# Fitting a helical minibinder to a DRTGG domain

A surface that mixes greasy and charged side chains poses a chemical problem: a binder must cover the hydrocarbon without stripping water from polar groups it cannot pair with. The site here, on a DRTGG domain-containing protein from the PVC group, set leucine, valine and methionine among acidic and basic residues.

Target sequence: MNLNHLLESARSETLWSTPDLGRAEVRHVIASDLMSDVLMVDIDHPLLLTSLVSDQALRTAHVVGAAGVLIANGKTPPDDMLDLARELGIPLARTPLSKFDAAVALGKALGK

Starting binder, 84 residues: SEEEEEEEEEEEEERAEREEQLEKDFLSLMPYIFEEMEELLEEVEEEEGDDDDSEEIKEIIKEMFRRRLFKLIEKYLRRVERNQ

Backbone model:
Amino acid sequence: MNLNHLLESARSETLWSTPDLGRAEVRHVIASDLMSDVLMVDIDHPLLLTSLVSDQALRTAHVVGAAGVLIANGKTPPDDMLDLARELGIPLARTPLSKFDAAVALGKALGK
Amino acid sequence: SEEEEEEEEEEEEERAEREEQLEKDFLSLMPYIFEEMEELLEEVEEEEGDDDDSEEIKEIIKEMFRRRLFKLIEKYLRRVERNQ
Repeated sequence: MNLNHLLESARSETLWSTPDLGRAEVRHVIASDLMSDVLMVDIDHPLLLTSLVSDQALRTAHVVGAAGVLIANGKTPPDDMLDLARELGIPLARTPLSKFDAAVALGKALGK
Repeated sequence: SEEEEEEEEEEEEERAEREEQLEKDFLSLMPYIFEEMEELLEEVEEEEGDDDDSEEIKEIIKEMFRRRLFKLIEKYLRRVERNQ
């Protein structure tokens, strides 16, 4: 599924992206606040769903090759996190939904 | 030609920069991974006390964490190879 369509299913607001990155195919979502578990997942180009508002989430996403990061619970990433997302080339979005509700919405969009 | 040499040099520099950034990101995550292990070891001390049984449990945790760390390093090295 197109990343932009997937993010729309979870009531997302895109904070940084590009047209090409937003058209990337995403088949999997990882919902976690424990980045060591995210690092161990052997999935190509996942969307990382997390409540963690820090550089750690973006650097983890970079190492695993994530298609993007979605921040739950209506949190607003600081400007430094936005700058890092642009530097690493990783789409960053936020949603007012809880991590659980966002995961359910994303799962329904992916037919899980 | 000079143009081909410049293009090759630019490509090599771009690969080096991508690899350096990926290495920095991977290394920056290591302290958090070790902190997770330390928190588990502290929980064992709080629940079991500091005796022979707790030391055996701690050693099992350390061995599990070593294996996990080796897998993380192996996955990272494969990612570096694909980036070239």

Every structure and binding outcome described here was computed, not measured. A script chose the swaps, all in the binder, and each variant was compared with the working design, the best so far. The starting binder had no reliable placement on the target.

## 1. D25A

Asp25, in the binder's first helix, had no assignable partner. Trimming it to alanine left predicted binding about the same. The placement remained uncertain, and the swap was not kept.

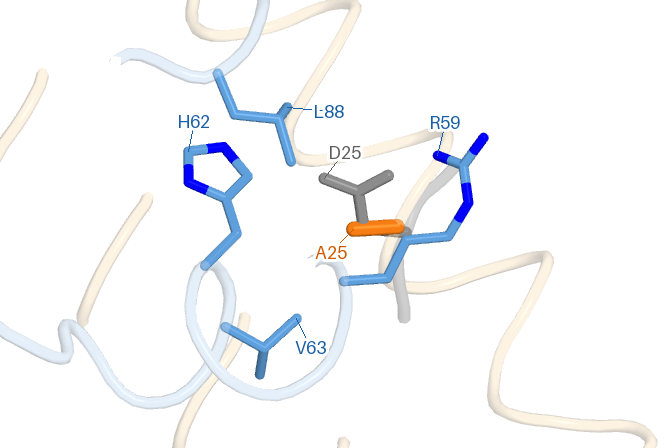
D25A near target Arg59, His62, Val63 and Leu88, with the old side chain gray, the new one orange and target residues blue. In every panel, a dashed line is a polar contact in that particular model; the text goes by what most predictions agree on, which may be fewer bonds.

## 2. L29S + E36R + R68M + K75R

Binder Leu29 and Glu36 lay in the first helix, Arg68 and Lys75 in the second, all without known contacts. The combination was disfavored by the calculation. No trustworthy interface emerged to explain why.

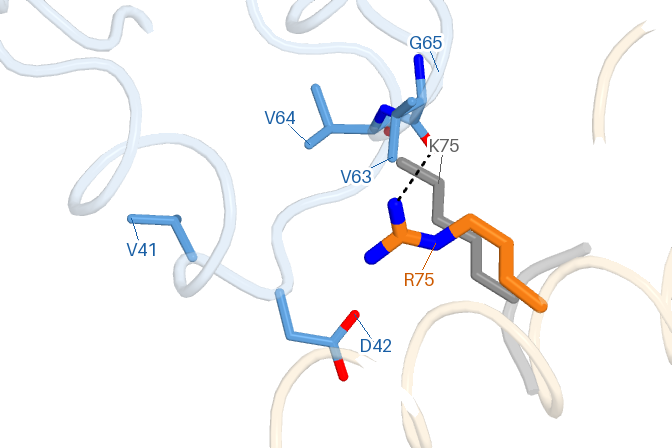
K75R near target Val41, Asp42, Val63, Val64 and Gly65, with the old binder laid onto the new pose.

## 3. L22I + D25L + R68N + K75Y

Again two positions changed in each binder helix, none with an established partner. This variant was predicted to bind worse. It too lacked a settled position, and the starting binder remained the working design.

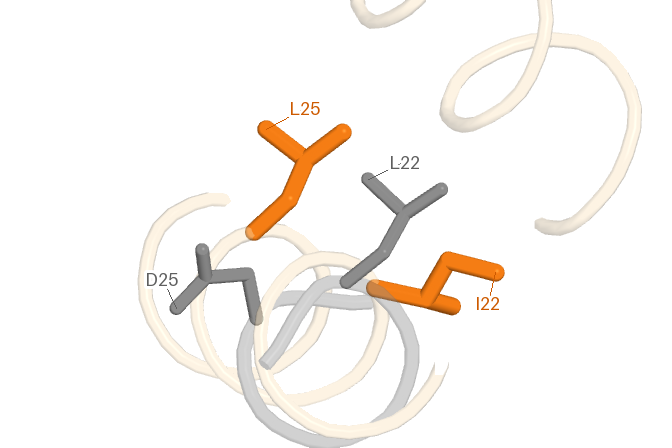
D25L and L22I, with the old binder laid onto the new pose and no target residue close enough to draw.

## 4. K75H

Binder Lys75, still without a defined contact, became histidine. The swap was predicted to boost binding and entered the working design. A credible complex appeared, with His75 hydrogen-bonded to the backbone of target Leu39. A compact, largely neutral ring may suit this partly greasy spot better than a flexible cation.

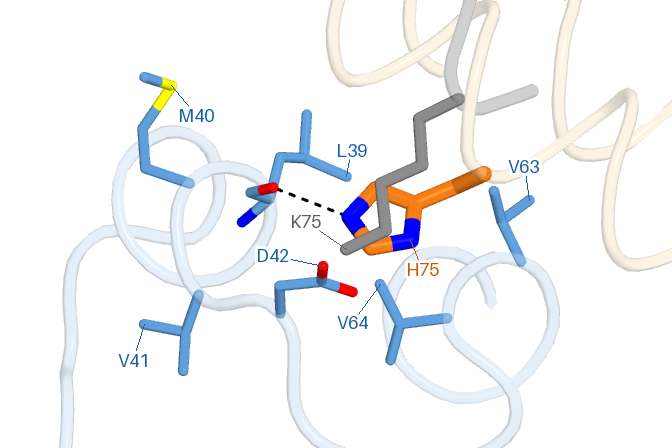
K75H beside target Leu39, Met40, Val41, Asp42, Val63 and Val64.

## 5. F26Y + R68N + K71W + H75F

Binder Phe26 had grazed target Val63, and binder Lys71 had rested on target Met40. The binder's Arg68 had made a hydrogen bond to target Ser36 and a salt bridge to Asp37, while His75 held its backbone bond. Replacing all four was computed to be strongly unfavorable, and the defined pose vanished. Phenylalanine cannot make histidine's hydrogen bond, and asparagine cannot form a salt bridge, so either loss could have contributed.

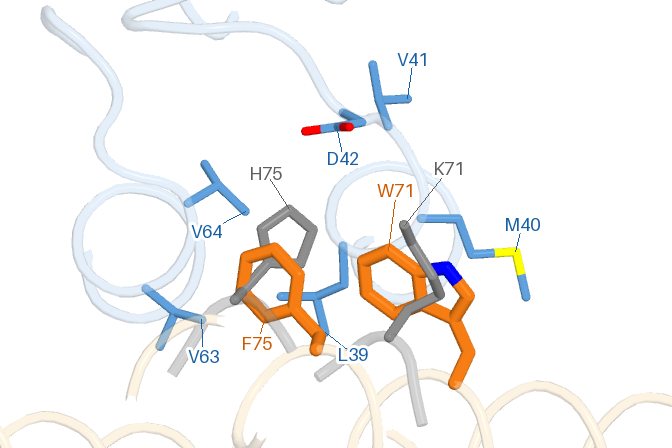
H75F and K71W near target Leu39, Met40, Asp42 and Val63.

## 6. Y76V

Tyr76, in the binder's second helix, had only brushed target Val63. With valine there, the design was predicted to bind much worse and lost its reliable placement. So light a contact did not explain this. Perhaps the ring supported the binder's own fold, or β-branched valine suited the helix poorly.

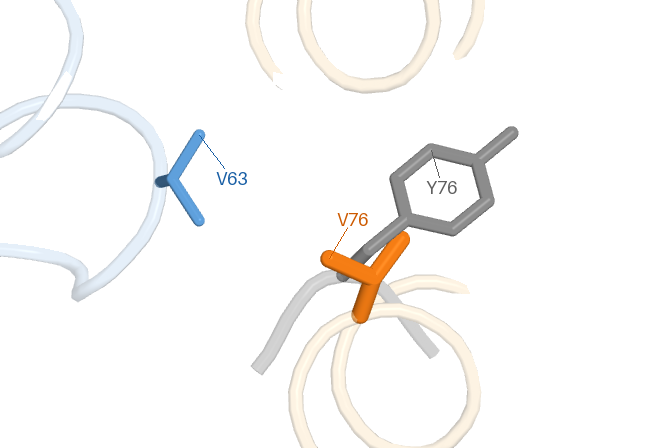
Y76V next to target Val63.

## 7. R67M

Binder Arg67, also in the second helix, had no consistent partner. Methionine was favored by the calculation and carried forward. It lightly touched target Met40, while neighboring binder Arg68 now lay against target Ser36. A flexible, uncharged chain was plausibly a better companion for the target's methionine.

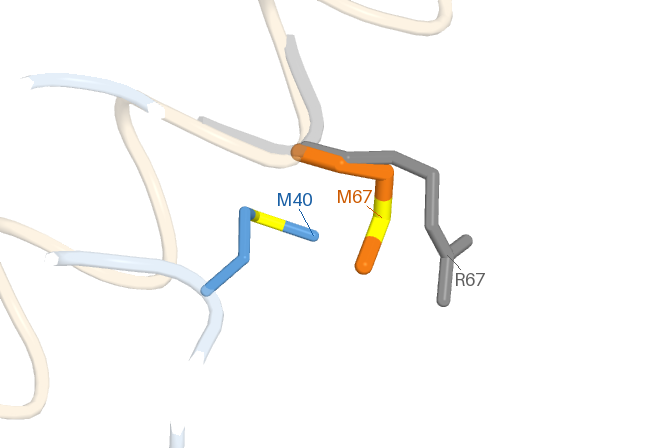
R67M next to target Met40.

## 8. R68I

Binder Arg68 had leaned on target Ser36 and Met40 while pairing with Asp37. Isoleucine was predicted to diminish binding sharply, and no dependable pose remained. This lone swap suggested that hydrocarbon was not enough here: the position probably needed a long chain with a positive tip.

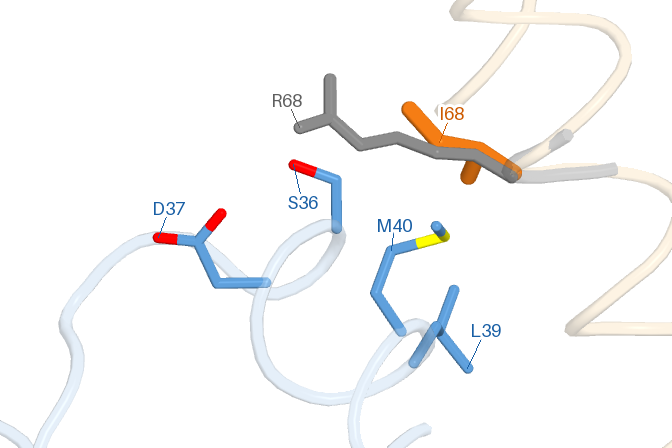
R68I near target Ser36, Asp37, Leu39 and Met40.

## 9. L22T + Y32S + L72W + R78H

Binder Leu22, Tyr32 and Leu72 had covered target His62, Gln56 and Leu39, respectively, and binder Arg78 had formed a salt bridge with target Asp42. The calculation strongly disfavored the set, leaving the binder's position uncertain. Lost packing, crowding by tryptophan and a missing charge were all possible causes.

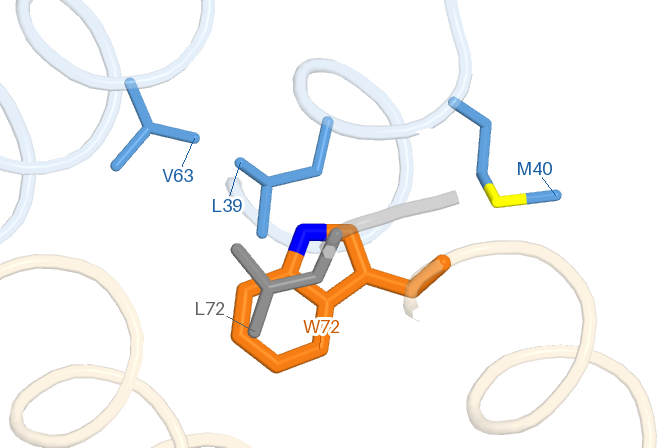
L72W near target Leu39, Met40 and Val63.

## 10. D25E + R79G

Binder Asp25 had nestled against target Arg59 and His62, with a salt bridge to the former and a hydrogen bond to the latter. Binder Arg79 had bonded to that histidine's backbone and touched target Gly65. Together the swaps were computed to be highly unfavorable, and the complex became ill-defined. Glutamate may have overreached, or glycine may have loosened the second helix.

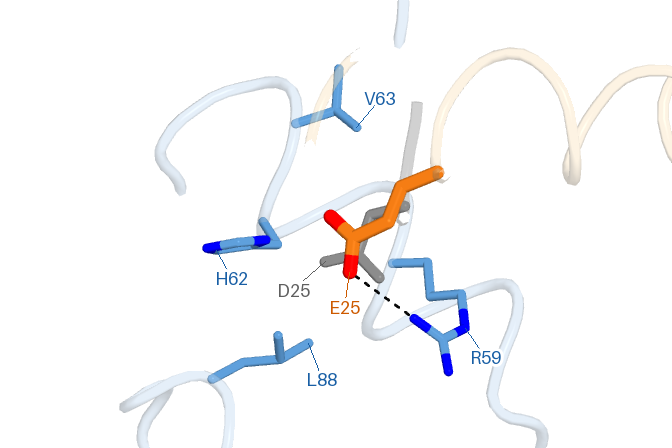
D25E near target Arg59, His62, Val63 and Leu88.

## 11. L29Q + Y76V

Binder Leu29 had sat among target Gln56, Arg59, Thr60 and Val63, the last also skimmed by binder Tyr76. This variant was predicted to bind far worse. Binder Gln29 stayed in place and hydrogen-bonded to target Thr60, but target Asp37 lost its salt bridge to binder Arg68 and faced the like charge of binder Glu36. Since Y76V alone had already been costly in the predictions, glutamine's share was unclear.

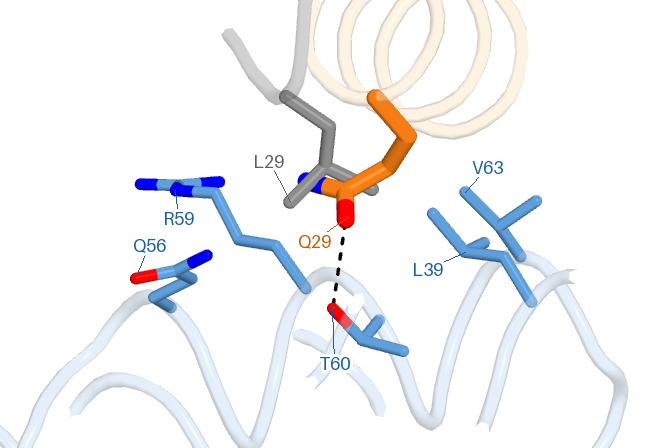
L29Q among target Leu39, Gln56, Arg59, Thr60 and Val63.

## 12. I33L

Ile33, in the binder's first helix, had only just reached target Ser36 and Leu39. Its isomer leucine was predicted to bind better and was retained. Leu33 sat firmly against both, and binder Met67 settled onto target Met40, although binder Glu36 left target Leu34. Moving the branch farther from the backbone probably improved the fit.

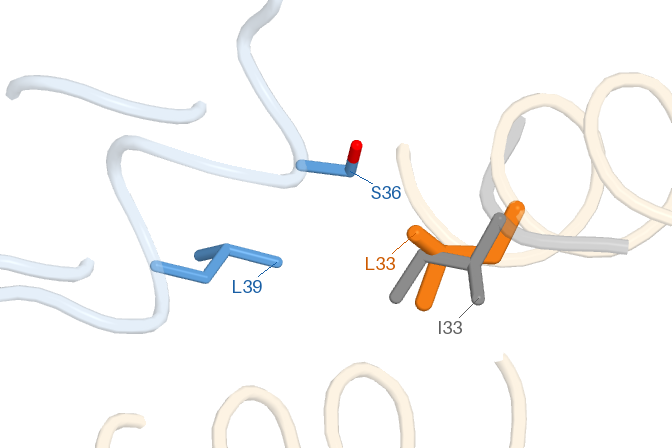
I33L against target Ser36 and Leu39.

## 13. Y32F + L33F + L72M + R79K

Binder Tyr32 had touched target Gln56, while binder Leu33 and Leu72 shared target Leu39 and also reached Ser36 and Val63, respectively. Binder Arg79 had bonded to the backbone of target His62. The group was disfavored by the calculation.

Binder Phe32 kept its contact, but Phe33 lost target Leu39, Met72 shifted toward target Ser36 and Met40, and Lys79 bonded to the backbone of target Val64. Binder Gln21 also let go of target Glu87 and Leu88. These modest changes in shape may together have displaced the helices.

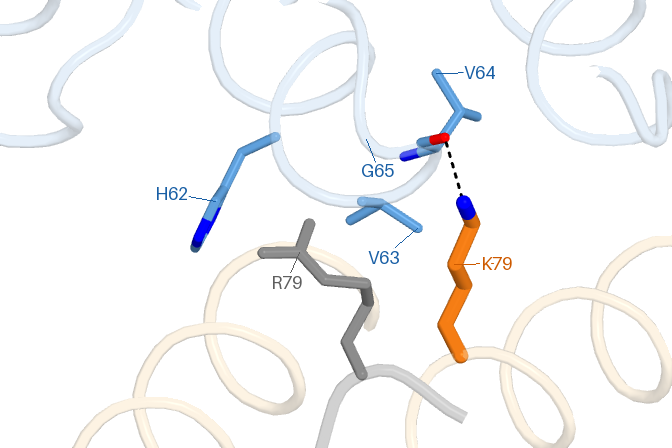
R79K near target His62, Val63, Val64 and Gly65.

## 14. Q21L

Binder Gln21 had hydrogen-bonded to target Arg59 and Glu87 while lying along Glu87 and Leu88. Leucine was computed to be very unfavorable. It touched only target Glu87, and binder Leu29 and Leu72 lost target Gln56 and Val63, respectively. The missing hydrogen bonds probably mattered, at least with these neighboring side chains.

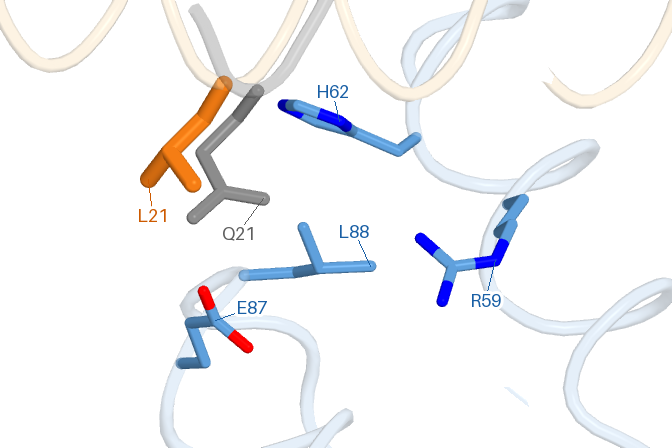
Q21L near target Arg59, His62, Glu87 and Leu88.

## 15. Q21L + D25N + R68K + R79Q

Binder Gln21 and Asp25 had shared target Arg59, also bonding to Glu87 and His62, respectively. Binder Arg68 had paired with target Asp37, and binder Arg79 with the backbone of target His62. This combination was predicted to boost binding and became the working design.

Binder Leu21 now covered both target Glu87 and Leu88, and binder Asn25 hydrogen-bonded to target Arg59 and His62. The binder's Lys68 kept the salt bridge and bonded to target Ser36, its Gln79 rested on target Val63, and its Tyr32 gained a hydrogen bond to target Asp55. The effect of Q21L apparently depended on its company, though no single swap could be credited.

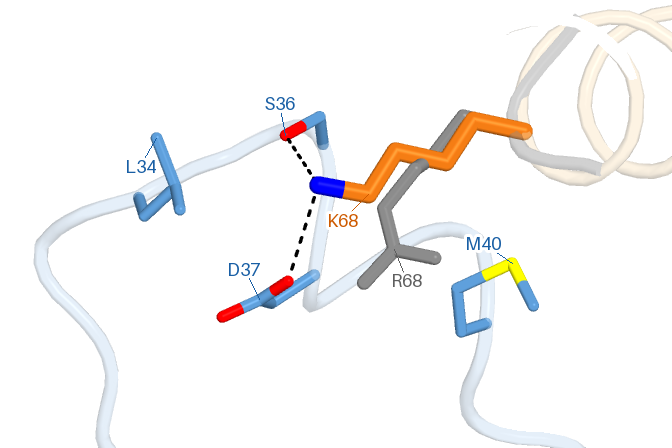
R68K near target Leu34, Ser36, Asp37 and Met40.

## 16. M30Q + Y32D

Binder Met30 had no lasting target contact, whereas binder Tyr32 had bonded to target Asp55 and lain against Gln56. The pair was predicted to diminish binding greatly, and the binder could no longer be placed reliably. Aspartate may have been repelled by target Asp55, or Met30 may have supported the binder's core.

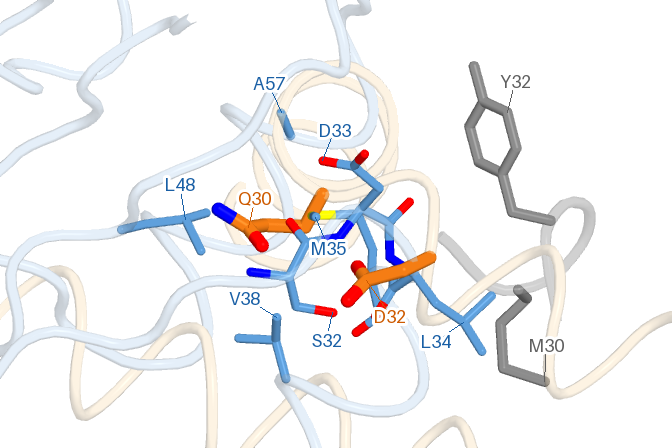
Y32D and M30Q laid onto the earlier design's pose, near target Ser32, Asp33, Leu34, Met35, Val38, Leu48 and Ala57.

## 17. L21M + N25S

Binder Leu21 had covered target Glu87 and Leu88, and binder Asn25 had hydrogen-bonded to target Arg59 and His62. The calculation favored the new pair, which was kept. Binder Met21 and Ser25 preserved those interactions, with serine also fitting against target His62, while binder Tyr32 lost its bond to target Asp55. A smaller polar group beside a more flexible chain may have allowed a closer approach.

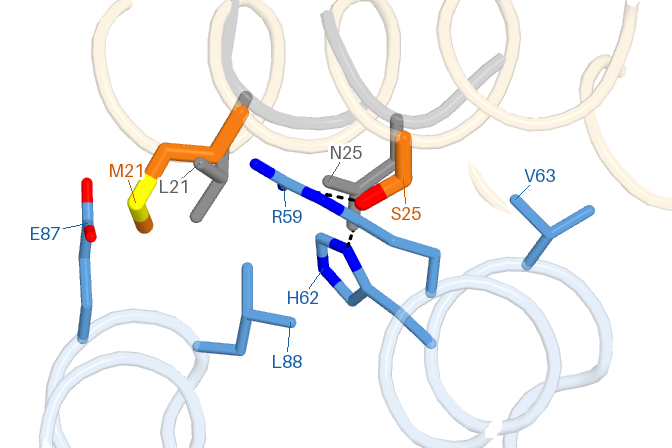
N25S and L21M near target Arg59, His62, Val63, Glu87 and Leu88.

## What the target asked of a binder

The last variant was the best overall, with a well-defined modelled interface and far better predicted binding than the start. It carried Q21M + D25S + I33L + R67M + R68K + K75H + R79Q.

Final binder: SEEEEEEEEEEEEERAEREEMLEKSFLSLMPYLFEEMEELLEEVEEEEGDDDDSEEIKEIIKEMFRMKLFKLIEHYLRQVERNQ

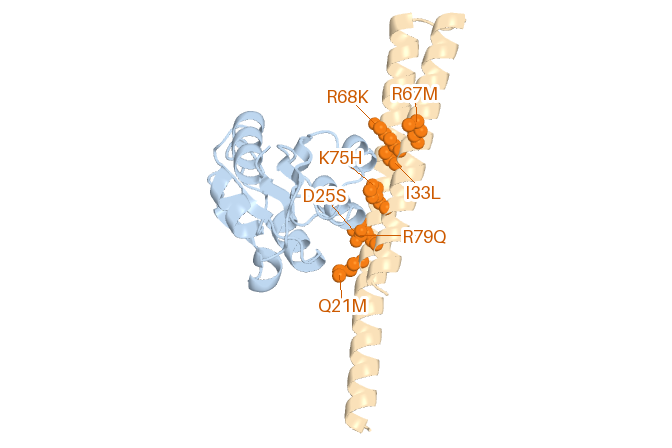
The final complex, with the target pale blue, the binder pale orange and side chains that differ from the start as orange spheres.

The predictions favored a greasy center, with binder Leu29, Leu33 and Leu72 covering target Val63 and Leu39, and binder Met67 and the stem of Lys71 on target Met40. Binder His75 combined packing in this patch with a hydrogen bond to the backbone of target Leu39.

At the acidic edge, the favored designs offered long positive side chains: binder Lys68, Arg78 and Arg82 paired with target Asp37, Asp42 and Asp44, respectively. On the other side, they placed a small hydrogen-bonding residue at binder position 25 against target Arg59 and His62, with binder Met21 over target Glu87 and Leu88.

The calculations argued most clearly against isoleucine in place of the positive charge at binder position 68, valine in place of Tyr76, and leucine at 21 without accompanying changes. Glycine at 79, tryptophan at 71 or 72, and serine or aspartate at 32 appeared only in disfavored combinations, so the predicted case against each was weaker.